# Minibinder variants against a bacterial GIY-YIG domain-containing protein

The target is a bacterial GIY-YIG domain-containing protein.

Target sequence: MSQWFIYMVRTAKGALYTGITTDVARRFSEHQAGAPKGARSLRGKGPLELVFSVETADRATASKLEWQIKQWPRRQKEALIRGDVILPVSSRDAGV

Starting binder sequence: QEQPEASMTPEELLEENIRLFARMSRRQRRRLIRRLRLGNPAAAEVFEEILREGLSSEEEIRAALRRARRRDRAARQIVNVNIALRREARRQ

The predicted pose of the binder on its target:
């Protein structure tokens, strides 16, 4: 079973990007390098900062949380980054 | 009695992480650090420093984690690695 993570990247202008991956360091390096593997929305937006990551129970949980977080207002994303909000990463939903 | 991490405050999670790490064997601590490098390299580095310095008591570990959180914004993510610590603690 692969470990799945949800993570967030901040651009030089402060925009936030949310993604999921099995290897945060590799994925972040791909984003920093840009084309061809880095996300198109992040290209040319450096310097990039990895500002949040957390392991989830499985891919389904990571995907669900990614979709939810992408819809959050900026202030809630910032609270998550500060550690004031804790994601429900346990697999109850995914394992039910 | 294991609470879901989302029902815990950040400070409760930090204290649980301290307790879990303090009870781990050296083998468990090394496996945890390898696991953390995949998703949370800043946290991995902090725990690796603790292991390298031979800190073993909860008080020593707490002090080290508090210093790391003040020194490095990325180390604030230590509260978010609770699932990794719980999983490693159960593998004994």
């Amino acid at each position: 079973m692969s470990q799945w993570f949800i993570y967030m990247v901040r651009t030089a202008k402060g925009a936030l990007y949310t993604g999921i991956t099995t290897d945060v360091a590799r994925r972040f390096s791909e984003h920093q390098a840009g084309a061809p593997k880095g996300a198109r929305s992040l290209r040319g937006k450096g310097p990039l900062e990895l500002v949040f990551s957390v392991e989830t129970a499985d891919r389904a949980t990571a995907s669900k949380l990614e979709w939810q977080i992408k819809q959050w207002p900026r202030r809630q994303k910032e609270a998550l980054i500060r550690g004031d909000v804790i994601l429900p990463v346990s697999s109850r939903d995914a394992g039910v | 009695q294991e609470q879901p991490e989302a029902s815990m405050t950040p400070e409760e999670l930090l204290e649980e992480n301290i307790r879990l790490f303090a009870r781990m064997s050296r083998r468990q601590r090394r496996r945890l650090i390898r696991r953390l490098r995949l998703g949370n390299p800043a946290a991995a580095e902090v725990f690796e420093e603790i292991l390298r310095e031979g800190l073993s008591s909860e008080e020593e570990i707490r002090a080290a984690l508090r210093r790391a959180r003040r020194r490095d914004r990325a180390a604030r993510q230590i509260v978010n690695v609770n699932i990794a610590l719980r999983r490693e603690a159960r593998r004994q």

Nothing here is measured in the lab: the structures and the effects on binding are all computed predictions.

## The binder's N-terminal region and the end of its second helix

The first trial mutates proline 10 to aspartate in the binder's first helix, where the proline rests against the target's Ile86. The model estimates that this greatly diminishes binding, so the starting design remains the running best. The variant cannot be placed on the target with confidence. Plausibly, a carboxylate is a poor substitute for a nonpolar ring beside an isoleucine.

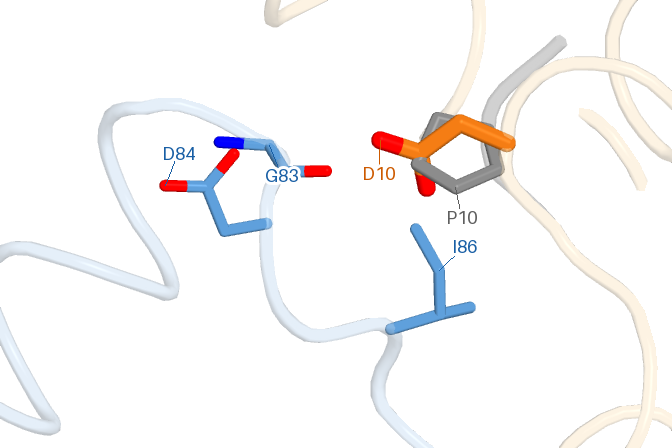
Proline 10 to aspartate, with the old side chain in gray, the new one in orange, and the target's Gly83, Asp84 and Ile86 in blue. Only one of the repeated predictions is pictured each time, with dashes for its possible hydrogen bonds; the text follows the consensus of the predictions, so the two can differ.

Next is leucine 38 to arginine, in the second helix. The leucine lies against the target's Phe5, and its backbone hydrogen-bonds to that of the target's Val24. What the mutation produces is tighter predicted binding, and it enters the running best. Arginine keeps those contacts and adds a hydrogen bond to the backbone of the target's Thr22. Its long stem probably stands in for leucine while its polar tip reaches the loop.

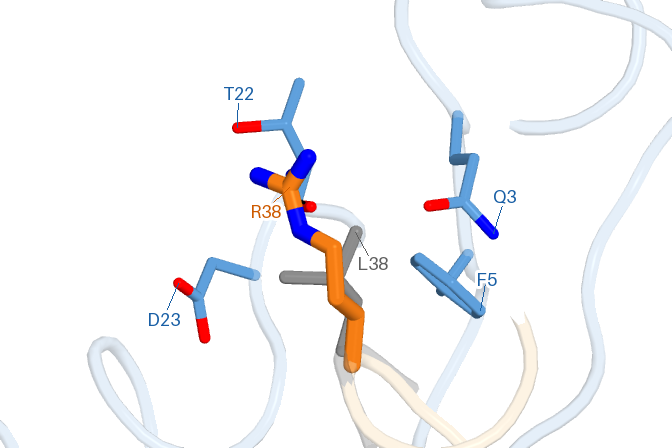
Leucine 38 to arginine, with the target's Gln3, Phe5, Thr22 and Asp23.

Glutamate 5 to histidine alters the binder's N-terminal loop, where the glutamate lies along the target's Pro88, Val89 and Ser90 and hydrogen-bonds to Val89 and Ser90. Predicted binding after this mutation is tentatively reduced. Histidine finds no lasting partner, and new contacts elsewhere, such as binder Pro41 against target Leu50, apparently do not compensate.

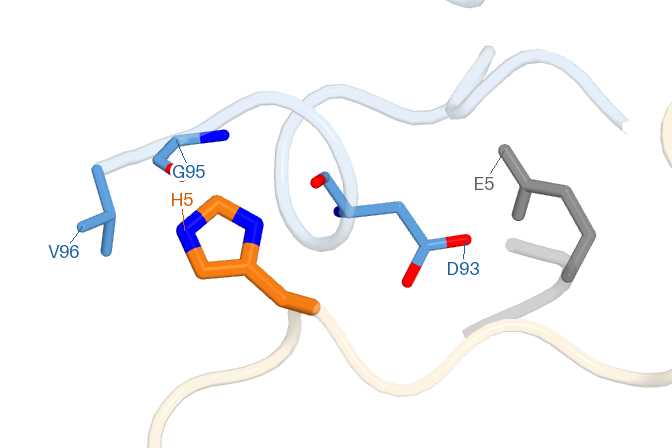
Glutamate 5 to histidine, with the old binder laid onto the new pose and the target's Asp93, Gly95 and Val96 drawn.

Leucine 13 to arginine changes another first-helix residue that touches the target's Ile86. Relative to the running best, this makes a poorer predicted binder. Arginine still meets that isoleucine, and binder Arg38 gains a salt bridge to target Asp23, but binder Glu5 loses part of its hold. I suspect the nonpolar patch prefers an uncharged neighbour.

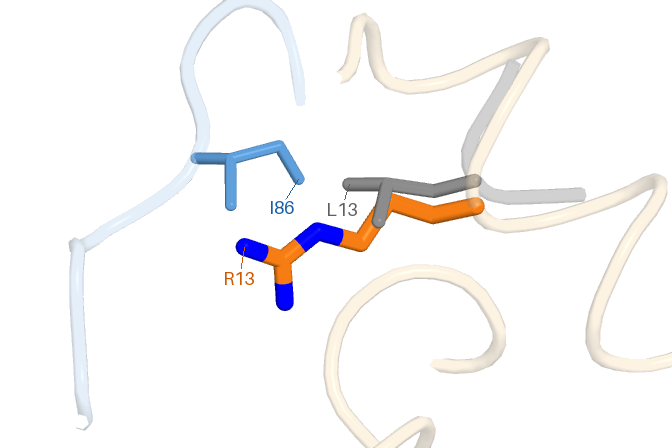
Leucine 13 to arginine, with the target's Ile86.

Arginine 38 to tyrosine replaces the side chain that touches the target's Phe5 and bonds to its Thr22. In short, expect much worse binding. Tyrosine keeps the backbone bond to target Val24 but leans on target Asp23, giving up Phe5 and Thr22, and binder Glu5 loosens again. A rigid ring probably cannot follow the path that arginine takes.

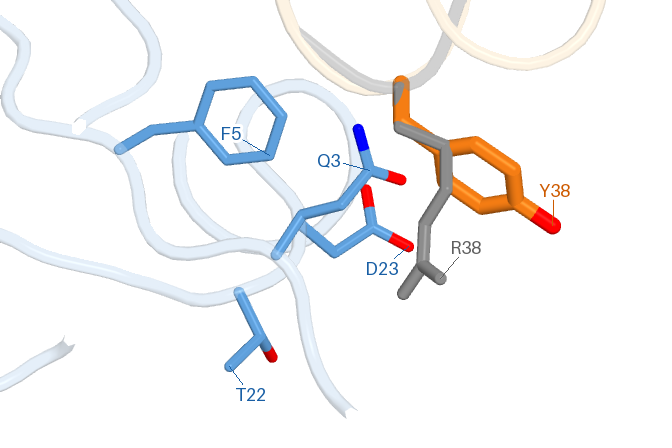
Arginine 38 to tyrosine, with the target's Gln3, Phe5, Thr22 and Asp23.

## Around the target's Glu55 and its Thr22 loop

Asparagine 40 to histidine falls in the loop after the binder's second helix, where the asparagine only grazes the target's Ser53. The model estimates that binding is diminished. Histidine actually makes fuller contact, lying against target Val54 and bonding to the backbone of target Glu55. Meanwhile, binder Glu5 loses hydrogen bonds and binder Ile83 leaves target Ala57, so fitting the ring in may cost more than it returns.

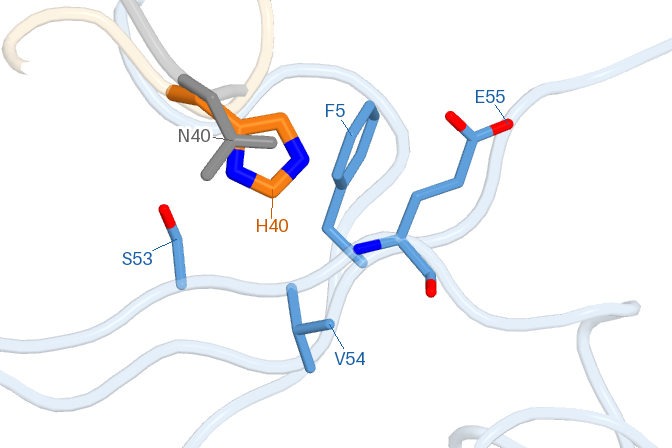
Asparagine 40 to histidine, with the target's Phe5, Ser53, Val54 and Glu55.

In the binder's fifth helix, alanine 84 to valine enlarges a residue that just brushes the target's Glu55. What this produces is far weaker predicted binding. There is no reliable pose from which to read contacts. Valine's branched side chain may crowd the interface, and it also suits a helix less well than alanine.

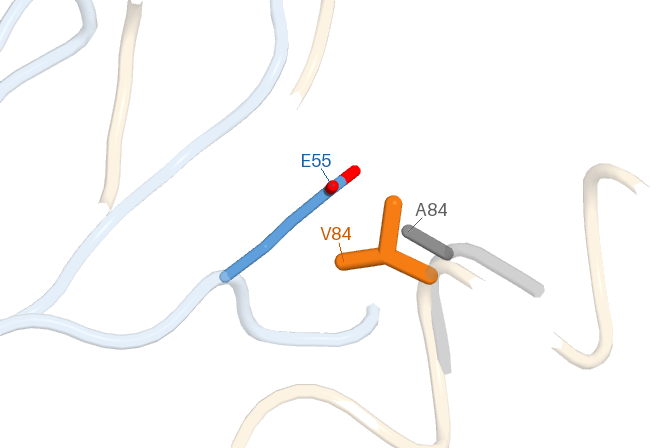
Alanine 84 to valine, with the target's Glu55.

Arginine 38 to lysine keeps the positive charge on the residue that reaches the target's Phe5 and Thr22. Binding after this mutation is tentatively predicted to fall. Lysine loses those contacts and settles against target Asp23, with backbone bonds to target Val24 and Ala25. Charge alone seems insufficient: of the residues tried here, only arginine bonds to Thr22, presumably through its guanidinium group.

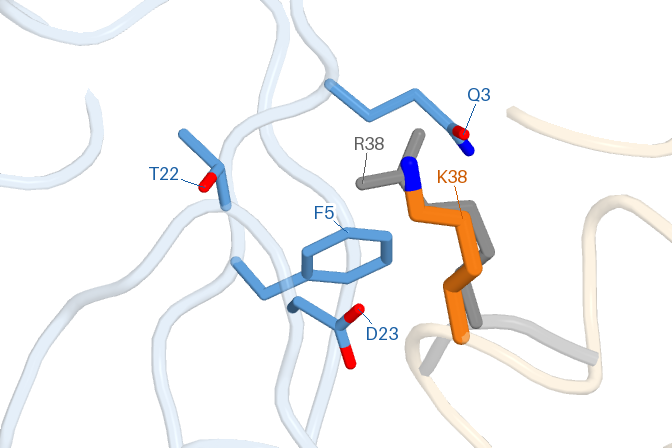
Arginine 38 to lysine, with the target's Gln3, Phe5, Thr22 and Asp23.

## The target's C-terminal tail

Glutamate 5 to leucine removes the carboxylate from the binder residue that runs along the target's Pro88, Val89 and Ser90. Compared with the running best, the variant is a poorer binder in the model. Leucine only skims the target's Ile86 and Val89, so it seems to surrender the hydrogen bonds without gaining useful packing.

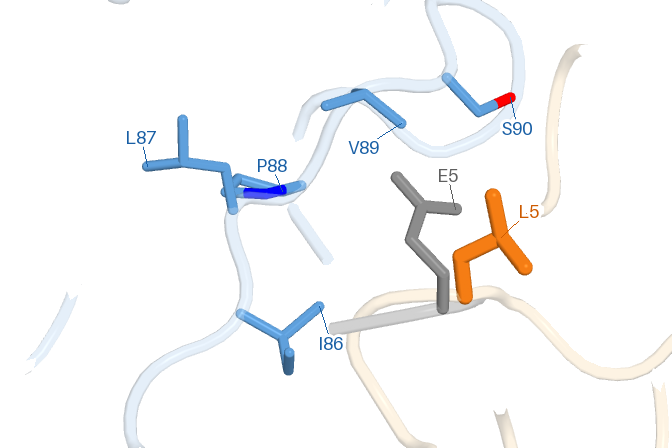
Glutamate 5 to leucine, with the target's Ile86 through Ser90.

Glutamate 5 to valine puts a shorter nonpolar residue in place of the same glutamate and its contacts with the tail. The short version is that predicted binding is about the same, and the running best keeps glutamate. Valine's backbone bonds to the target's Asp93, while contacts elsewhere are both gained and lost. Glutamate thus looks replaceable, perhaps when another bond makes up for it, though the contacts do not settle why valine fares better than leucine or histidine.

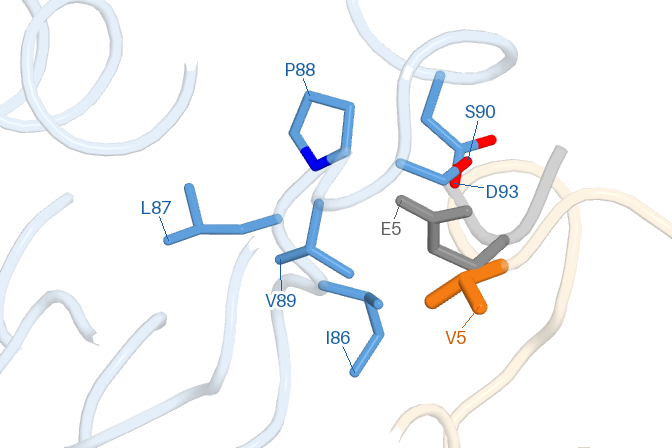
Glutamate 5 to valine, with the target's Ile86 through Ser90 and Asp93.

## The target strand from Leu50 to Glu55

Alanine 42 to leucine lengthens a residue in the binder's third helix that has no consistent contact with the target. The model estimates a large boost in binding, and Leu42 joins Arg38 in the running best. The leucine nestles against the target's Leu50 and Val51, probably burying nonpolar surface that alanine cannot reach. The pose also shifts: binder Pro10 meets target Asp84, binder Arg38 adds contacts with target Asp23 and Ala25, and binder Glu5 loses its bonds to the tail's backbone. Some of the gain may come from this reseating.

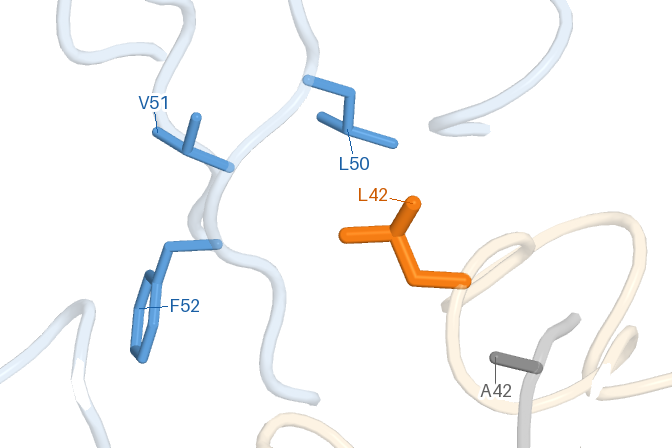
Alanine 42 to leucine, with the target's Leu50, Val51 and Phe52.

Glutamine 77 to tyrosine is in the fifth helix. The glutamine lies against the target's Phe52 and hydrogen-bonds to the target backbone at Val51, Ser53 and Ile81. What the mutation yields is much weaker computed binding. Tyrosine touches target Val51 and Phe52 but makes none of those bonds, and binder Leu42 loses Val51. Aromatic packing apparently cannot replace an amide that both donates and accepts hydrogen bonds.

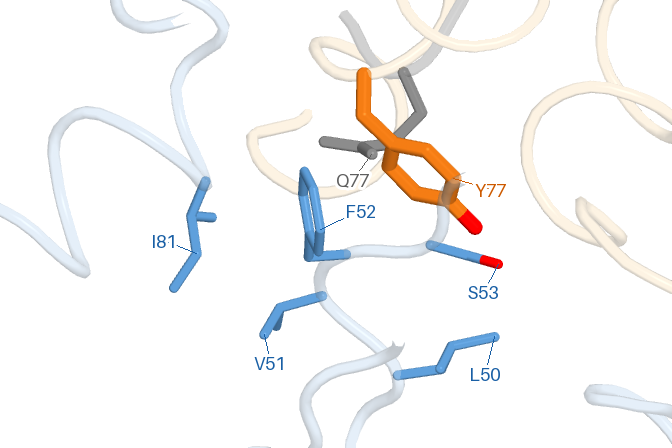
Glutamine 77 to tyrosine, with the target's Leu50 through Ser53 and Ile81.

Farther along that helix, arginine 87 to tyrosine replaces a residue that forms a salt bridge with the target's Glu55. Predicted binding afterwards is, tentatively, unchanged, and arginine stays. Tyrosine makes no lasting contact, but binder Arg35 now pairs with target Glu55 and binder Arg38 with target Asp23. These salt bridges may offset the loss.

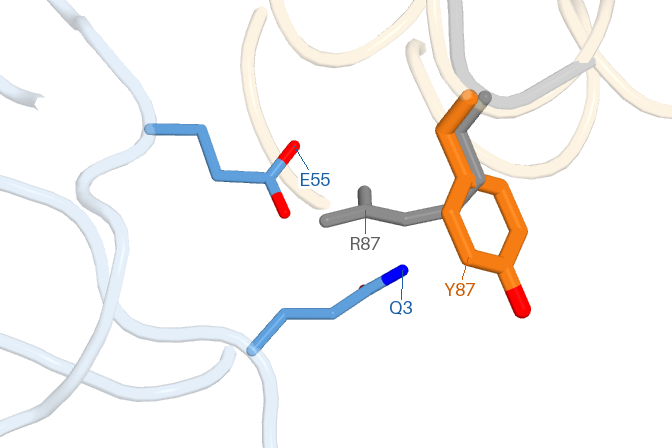
Arginine 87 to tyrosine, with the target's Gln3 and Glu55.

## The binder's fifth helix and the contacts around target Ser53

Arginine 76 to glycine removes a binder side chain that lies against the target's Arg82. Relative to the running best, this makes a far poorer predicted binder. Glycine forms a backbone bond with target Ile81, and binder Ala75 takes over the Arg82 contact, but binder Asn40 comes away from target Ser53. Glycine may loosen the helix as well as alter its seating, and this trial cannot separate the two.

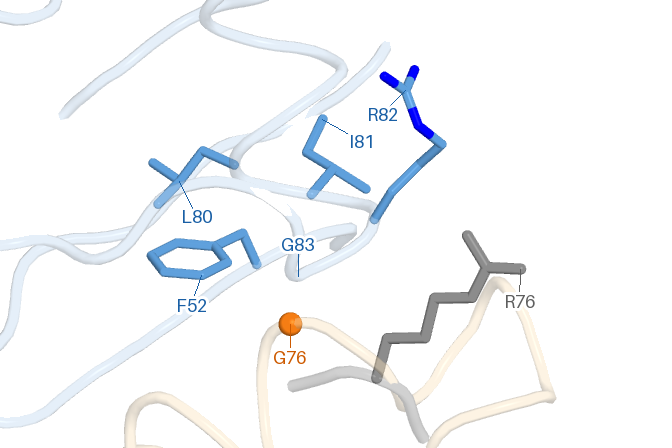
Arginine 76 to glycine, with the old binder laid onto the new pose and the target's Phe52 and Leu80 through Gly83 drawn.

Isoleucine 83 to lysine places a charge where the binder touches the target's Glu55 and Val89. In short, better binding is predicted, and Lys83 is carried into the running best. Lysine stays against Glu55 and lets go of Val89. A positive side chain probably suits this acidic neighbour better than a hydrocarbon does, although no salt bridge between them appears in this structure.

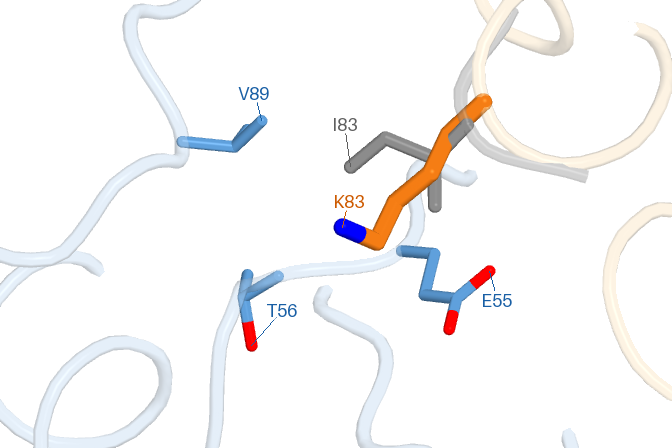
Isoleucine 83 to lysine, with the target's Glu55, Thr56 and Val89.

Lysine 83 to arginine then exchanges the group beside the target's Glu55 for another basic one. The model estimates essentially no change in binding, so lysine stays. Arginine touches the same glutamate, which suggests that charge matters more than exact shape at this position.

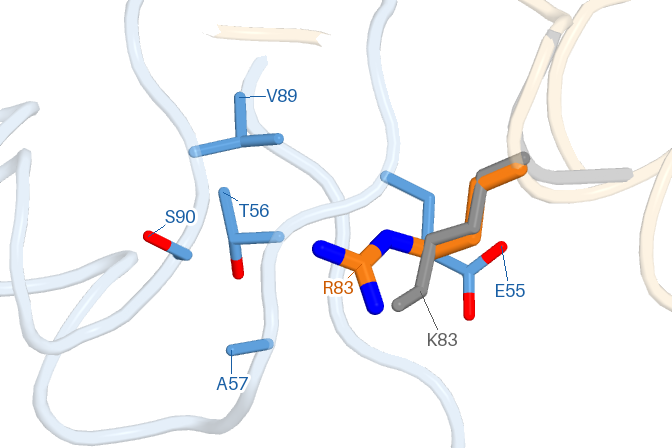
Lysine 83 to arginine, with the target's Glu55, Thr56, Ala57, Val89 and Ser90.

Valine 79 to asparagine puts a polar group where the binder rests on the target's Ile86. What results is far weaker modelled binding. Asparagine hardly reaches the isoleucine, and the binder's Asn40 and Pro41 lose some packing, though its Lys83 gains a salt bridge to target Glu55. The likely cost is the lost nonpolar contact, perhaps compounded by asparagine's poor fit in helices.

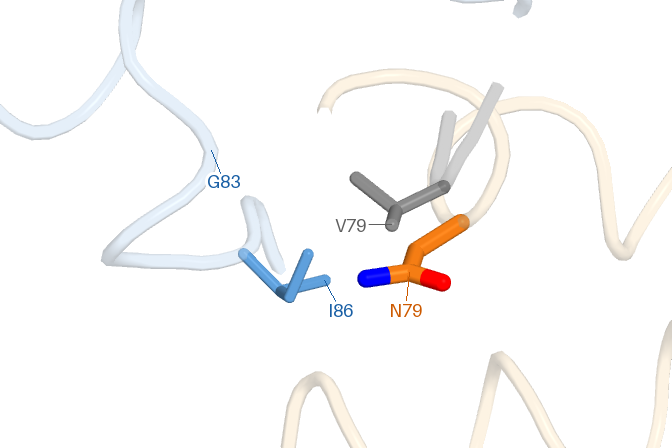
Valine 79 to asparagine, with the target's Gly83 and Ile86.

Glutamine 77 to serine shortens the residue that touches the target's Phe52 and bonds to its Val51, Ser53 and Ile81. Binding after this mutation is, as a tentative prediction, greatly reduced. Serine holds no persistent contact with the target. Taken with tyrosine, this suggests that the site needs glutamine's reach together with its hydrogen-bonding pattern.

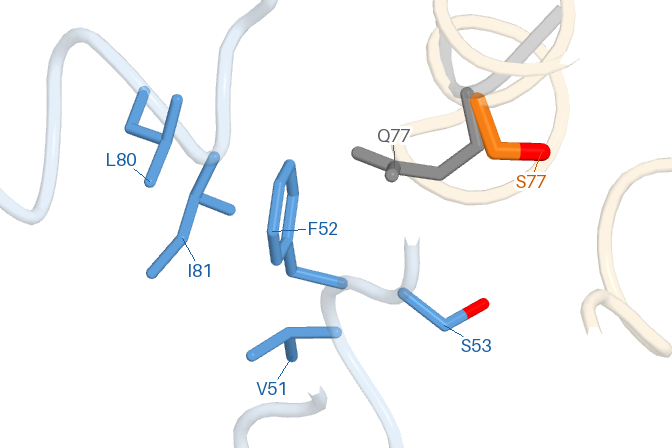
Glutamine 77 to serine, with the target's Val51, Phe52, Ser53, Leu80 and Ile81.

Glycine 39 to tyrosine adds a ring at the end of the binder's second helix, where the glycine backbone hydrogen-bonds to the target's Ser53. Against the running best, the variant is predicted to be a much poorer binder. Tyrosine keeps that bond, lies against the target's Gln3 and Phe5, and hydrogen-bonds to Gln3, so the contacts do not explain the result. Glycines at helix ends often adopt backbone angles that strain other residues, which may be the case here.

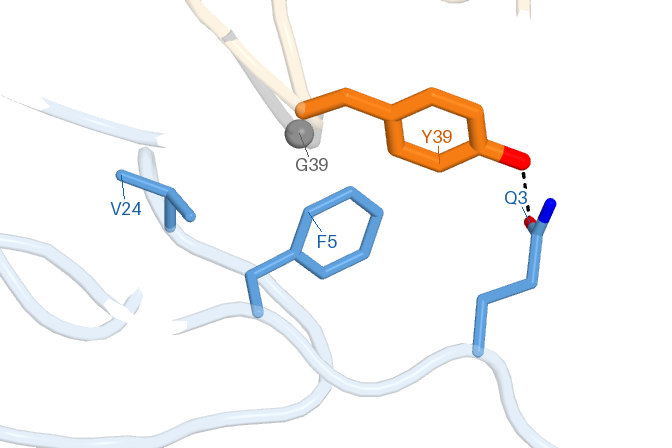
Glycine 39 to tyrosine, with the target's Gln3, Phe5 and Val24.

## The interface as a whole

The best design in the series carries leucine 38 to arginine, alanine 42 to leucine and isoleucine 83 to lysine. It ranks far above the start in predicted binding, and its interface is modelled with confidence.

Final binder sequence: QEQPEASMTPEELLEENIRLFARMSRRQRRRLIRRLRRGNPLAAEVFEEILREGLSSEEEIRAALRRARRRDRAARQIVNVNKALRREARRQ

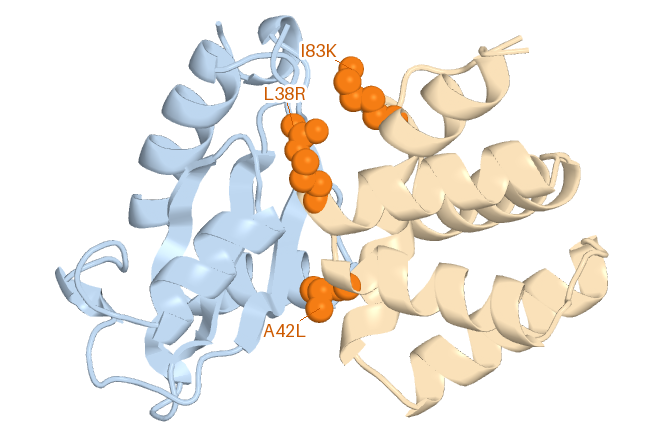
The final complex, with the target in pale blue, the binder in pale orange, and the side chains that differ from the start as orange spheres.

The predictions favor a binder that follows the changing chemistry of the target strand from Leu50 to Glu55. At the nonpolar end, binder position 42 wants a hydrophobic side chain such as leucine. In the middle, binder Gln77 ties the strand's backbone to that of target Ile81, a job that neither serine nor tyrosine does. At the acidic end, binder position 83 prefers a positive residue, with lysine and arginine about equal.

Beyond the strand, they favor arginine specifically at binder position 38, reaching the backbone of target Thr22. They also favor keeping the binder's nonpolar Pro10, Leu13 and Val79 around target Ile86. Binder position 87 can give up its salt bridge, and position 5 accepts valine, though not histidine or leucine.

The changes to avoid, on these predictions, are polar or charged residues facing target Ile86, glycine in place of binder Arg76, and extra bulk at binder Gly39, Asn40 or Ala84, even where the larger residue adds contacts.